Molecular recognition of a SpaA-like prealbumin fold domain by a helical minibinder

A surface built largely from small residues gives a binder little to grip. The site considered here, on a SpaA-like prealbumin fold domain-containing protein from Streptomyces, was such a surface: strands and loops rich in glycine and alanine, with some larger nonpolar side chains and scattered carboxylates. The problem was to cover it closely while satisfying the polar groups that lost access to water.

Target sequence: MTPTTGSLTLDKTDAKNGRPLAGAVFELWRESNDVPGLQTTGADPDTLTDAGCSTDGAGQCAFDDLPLGEYYLREIAVPEGYVLPANPVSGPFEVTEANSSEGVTVELSNKRGEPCKGKDCKDDTHKSTHA

Starting minibinder, 63 residues: SRREFFRAVYDRMRREARRRPGGEAFFRRFERRFNLPPANAESFSREALLIILAMFLRRLRAQ

All structures and outcomes below were computed from models of the interface, and none was measured. Each round made substitutions in the binder and compared the result with the baseline, the best design up to that point.

1. The variant carrying E24->D, F44->V and M55->L was predicted to be a weaker binder than the starting design. Binder F44, in a loop, had rested against target G23 and S54, and M55, in helix 4, against target I76, while E24 in helix 2 had no lasting contact. The variant could not be placed reliably on the target. Valine may have been too small to replace the ring, but the substitutions were not tested separately.

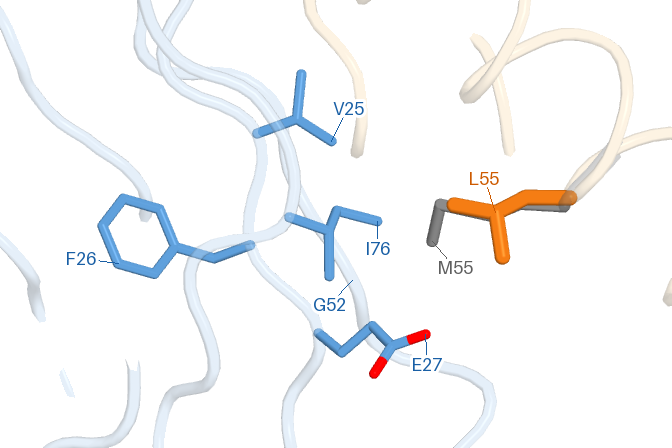
M55->L near target V25, E27, G52 and I76, with the old side chain in gray, the new one in orange and target residues in blue. Here and below, any dashes link polar atoms that lie close in one sampled model; some don't hold up in repeat predictions, and the text doesn't count them.

2. With N40->L and S43->A, both in helix 3, the modelled binder held the target more firmly. N40 had made no steady contact, whereas leucine lay against target D56. Alanine, like the serine before it, touched target A22 and formed a main-chain hydrogen bond with target E80. The added nonpolar coverage was a plausible source of the gain, though either substitution could have contributed. Both entered the baseline.

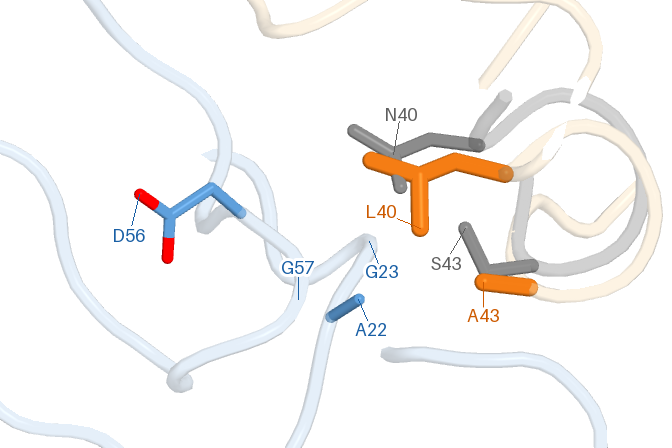
S43->A and N40->L beside target A22, G23, D56 and G57.

3. When F34->Y, P38->E and M55->I were applied, predicted binding rose sharply, and all three were carried forward. In helix 2, Y34 covered target V25, G52 and C53 as phenylalanine had, and its backbone still hydrogen-bonded to target S54. Binder position 38, in helix 3, stayed clear of the target. M55 had by now only grazed target G52 and I76, and isoleucine grazed I76 alone. So small a change in contacts did not explain the gain.

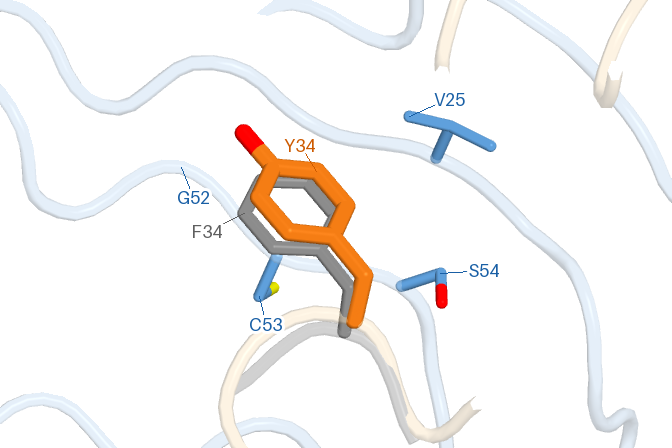
F34->Y with target V25, G52, C53 and S54.

4. With the reversal Y34->F alone, computed binding weakened greatly. The ring kept its contacts with target V25, G52 and C53, and the bond to S54 survived, but neighboring binder R33 lost a hydrogen bond to the backbone of target A51. This comparison isolated the value of the tyrosine hydroxyl, which may have acted indirectly by helping to position R33. Tyrosine was retained.

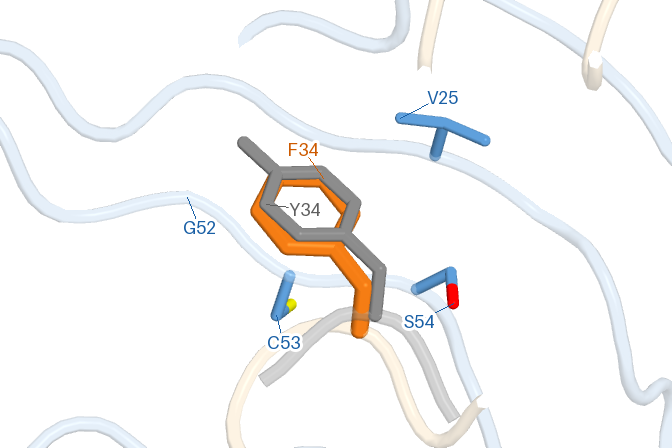
Y34->F against target V25, G52, C53 and S54.

5. The combination of L40->Y, F44->M and I52->V appeared strongly unfavorable to binding in the model. Tyrosine lost the contact that leucine had made with target D56. Methionine only brushed target G23, V25 and S54, where the flat phenyl ring had sat firmly on G23 and S54. Valine, in helix 4, still met target V25. Binder R33 also lost its bond to target A51, and binder N35 its contact with target T55, suggesting a general loosening of the fit.

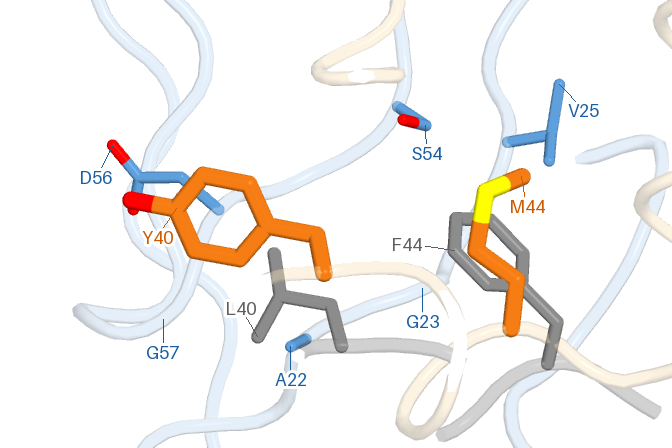
F44->M and L40->Y near target A22, G23, V25, S54 and D56.

6. The I55->Y variant was predicted to be much the weaker binder. Isoleucine had lightly touched target I76, whereas the longer tyrosine lay against target E27. A new contact was thus no guarantee of improvement. The ring may have crowded the interface or screened the carboxylate from water.

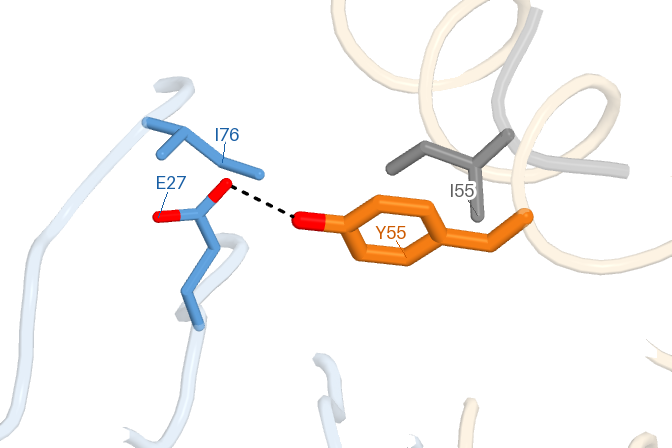
I55->Y with target E27 and I76.

7. With R2->N and Y34->F, the binder was expected to hold the target far less firmly. In helix 1, R2 had lain against target E80 and formed a salt bridge with it, while neutral asparagine offered only a hydrogen bond. F34 kept the contacts of tyrosine, but binder R33 again lost its bond to target A51. Since Y34->F had been very costly by itself, the loss could not be assigned to R2->N.

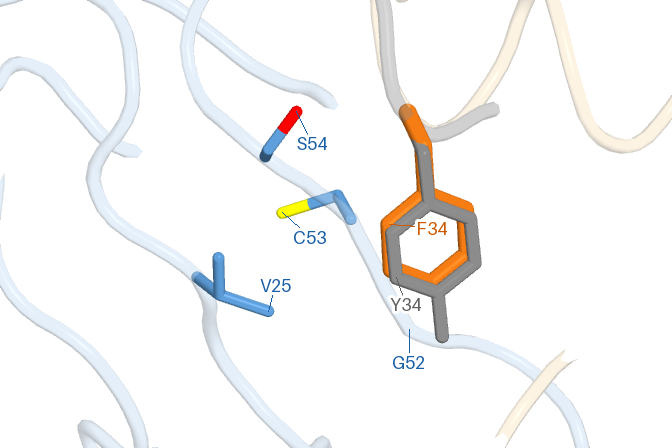
Y34->F among target V25, G52, C53 and S54.

8. When Y34->P and I55->R were introduced, predicted binding fell steeply, and no dependable bound arrangement emerged. Proline lacks both the ring that had covered target V25, G52 and C53 and a backbone NH, and it tends to disrupt helices. Arginine put a long, charged group where isoleucine had grazed the nonpolar target I76. Either could have been responsible.

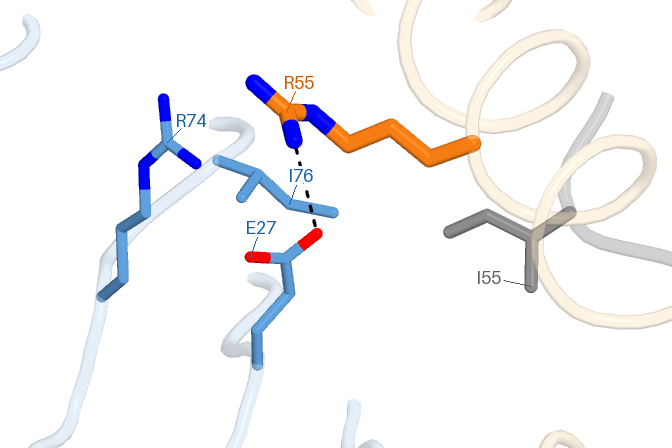
I55->R near target E27, R74 and I76.

9. With L40->R and A48->I, modelled binding weakened greatly. Binder L40 had rested on target D56, and A48, in helix 4, had just reached target V25, A77 and V78. The variant's position on the target was uncertain, so there was no evidence that arginine paired with D56. The branched isoleucine may also have needed more room than the alanine site allowed.

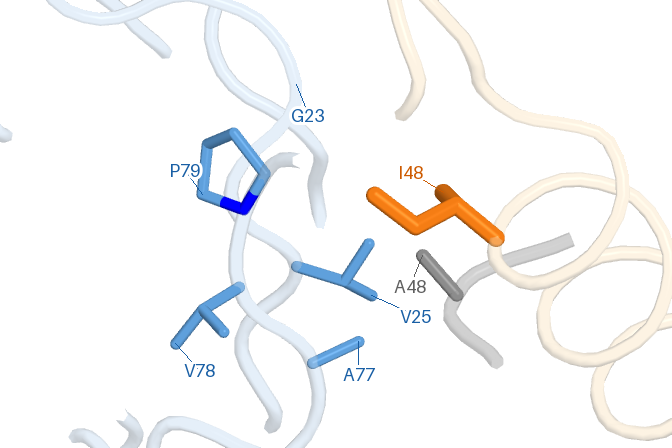
A48->I with target G23, V25, A77, V78 and P79.

10. F44->Y appeared favorable to predicted binding and joined the baseline. The binder's tyrosine lay on target G23 and S54, just as phenylalanine had. Glycine leaves the main chain exposed, which probably suited a flat ring of either kind. No new contact accounted for the advantage of the hydroxyl.

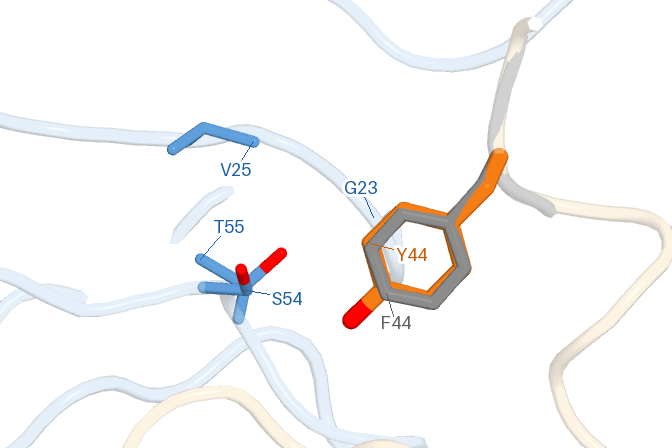
F44->Y beside target G23, V25, S54 and T55.

11. The R33->W variant was computed to bind far more weakly than the baseline. Both residues made the same main-chain hydrogen bond from helix 2 to target S54, so the steady contacts did not explain the loss. Arginine had reached the backbone of target A51 in earlier models, however, and a rigid indole would be a poor substitute for its flexible chain and multiple hydrogen-bond donors.

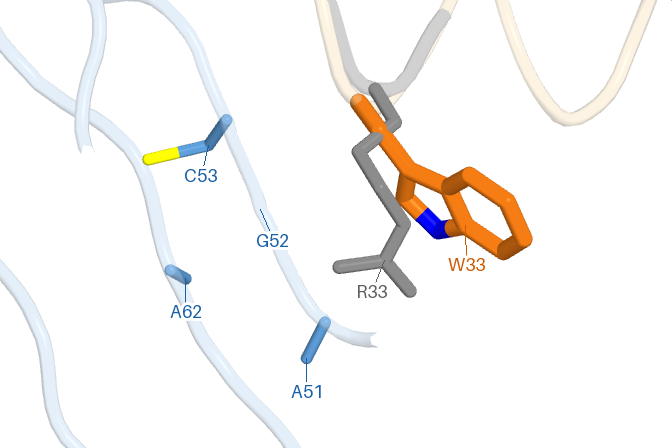
R33->W near target A51, G52, C53 and A62.

12. With R46->M, the modelled binder held the target less firmly. R46, in helix 4, had no persistent contact, and methionine made only a glancing one with target E80. Removing a positive charge may have reduced longer-range attraction to this acidic target, though the contacts themselves gave no clear reason.

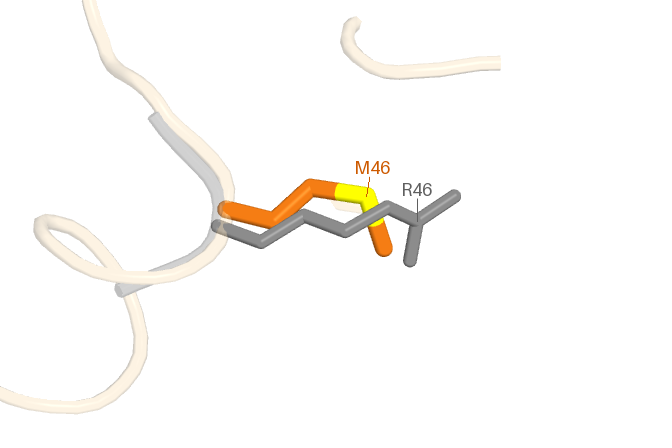
R46->M, with no target residue close enough to be drawn.

13. When Y44->F and A62->Q were applied, predicted binding went down. Phenylalanine preserved the contacts with target G23 and S54, and binder position 62, at the end of helix 4, made no steady contact in either form. The result agreed with round 10, although an effect of glutamine could not be excluded. The baseline kept Y44.

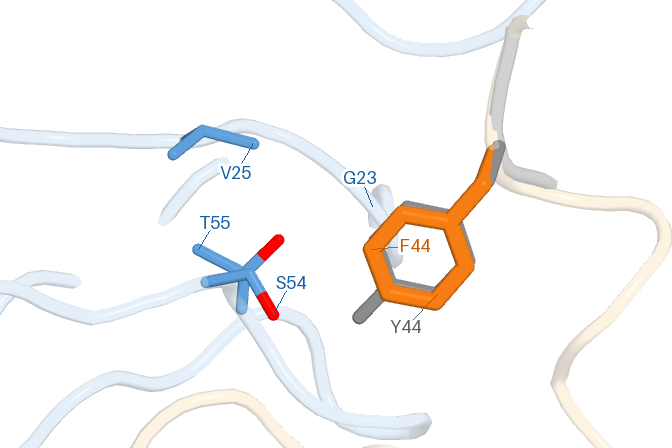
Y44->F with target G23, V25, S54 and T55.

14. With R33->K, E42->L and R59->K, computed binding weakened severely, and the model gave no trustworthy complex. Binder R33 had been linked to target S54 through the main chain, and E42 in helix 3 had skimmed target E80. R59 in helix 4 had lain against target D50 and hydrogen-bonded to its backbone. Lysine keeps the charge of arginine but lacks its planar array of donors, which may have mattered at either position. An effect of leucine was also possible.

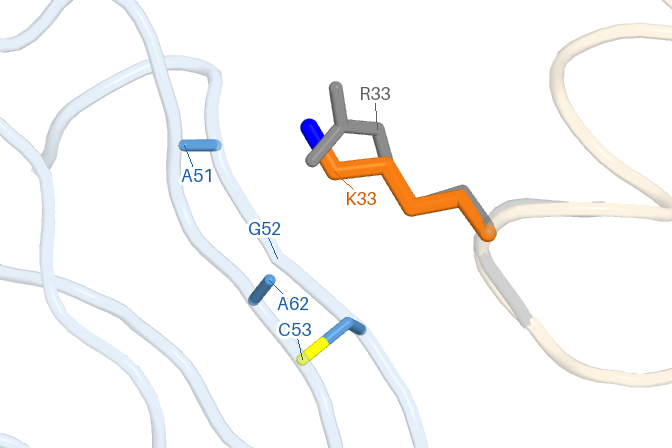
R33->K beside target A51, G52, C53 and A62.

15. Together, R33->Q, Y34->I and R59->Y appeared highly unfavorable to predicted binding, and the bound geometry was left unresolved. The substitutions removed the binder ring that had covered target V25, G52, C53 and S54, the arginine next to it, and the arginine bonded to target D50. Earlier rounds had shown positions 33 and 34 to be sensitive, but the individual costs here were unknown.

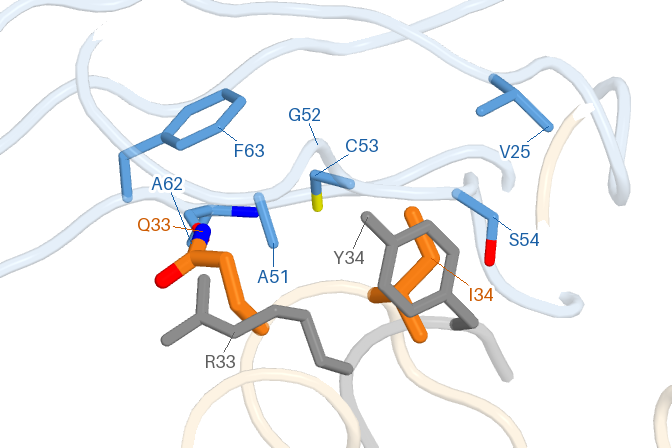
R33->Q and Y34->I near target V25, A51, G52, C53 and S54.

16. The R2->H variant was predicted to be neither appreciably stronger nor weaker. The binder's histidine still lay against target E80, but the salt bridge was gone. That ion pair evidently added little, perhaps because water competed well for both charges. The baseline kept R2.

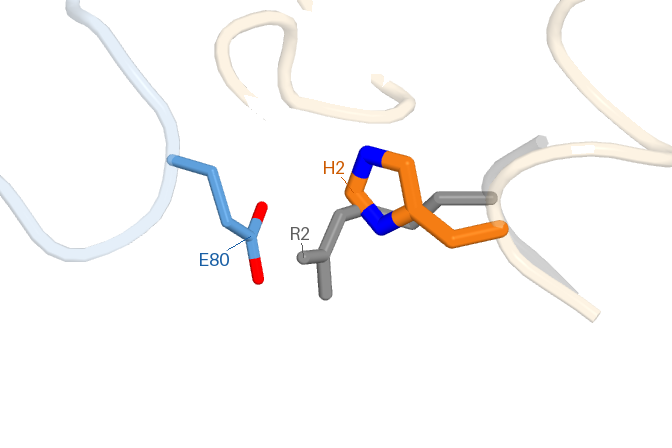
R2->H with target E80.

17. With P37->N and Y44->F, the modelled binder held the target more firmly, and both substitutions were kept. Binder loop position 37 made no lasting contact before or after. F44 stayed on target G23 and S54, while binder N35 lost contact with target T55. Because tyrosine had been preferred in round 10, the gain may have come from asparagine relaxing the loop, alone or in concert with F44. The contacts did not settle this.

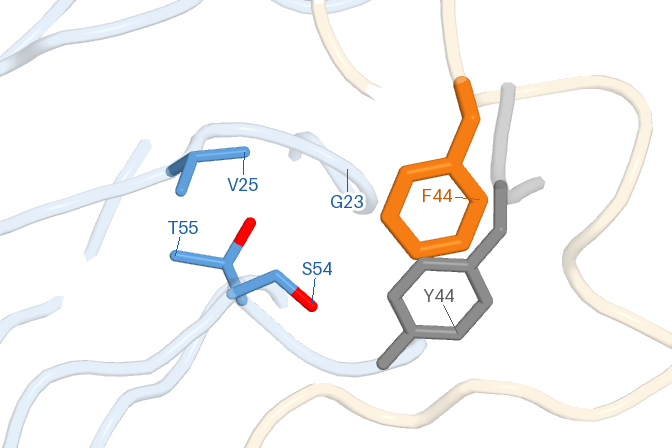
Y44->F against target G23, V25, S54 and T55.

The design from round 17 was the best overall. It carried F34->Y, P37->N, P38->E, N40->L, S43->A and M55->I, and it was predicted to bind far better than the starting design, with a confidently modelled interface.

Final sequence: SRREFFRAVYDRMRREARRRPGGEAFFRRFERRYNLNEALAEAFSREALLIILAIFLRRLRAQ

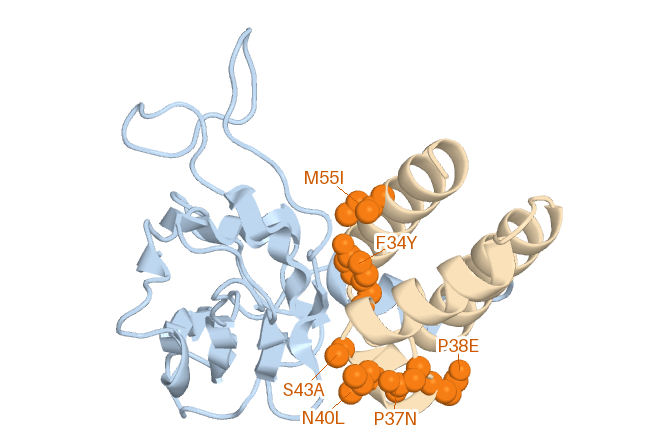
The final complex, with the target in pale blue, the binder in pale orange and the side chains that differ from the start as orange spheres.

The predictions favored a binder that combined flat rings with hydrogen bonds to the target's backbone. The clearest preferences were for tyrosine at binder position 34, over target V25, G52 and C53, and for arginine at 33, which in the final model bonded to the backbone of target A51, G52 and A62. Binder N35 and R59 bonded to the backbone of target S54 and D50, respectively, though neither was tested alone. Position 44 favored an aromatic ring on target G23 and S54, with the choice of phenylalanine or tyrosine apparently depending on context.

Around these, the best model used aliphatic binder residues: L40 on target A22 and D56, A43 on A22 with a main-chain bond to E80, I51 on I76, and I52 on V25. The salt bridge from binder R2 to target E80 appeared dispensable. Single substitutions argued against phenylalanine at 34, tryptophan at 33, tyrosine at 55 and methionine at 46. Extra bulk at 48, tyrosine or arginine at 40, nonaromatic residues at 44 and replacement of R59 were also disfavored, but only in combination with other substitutions.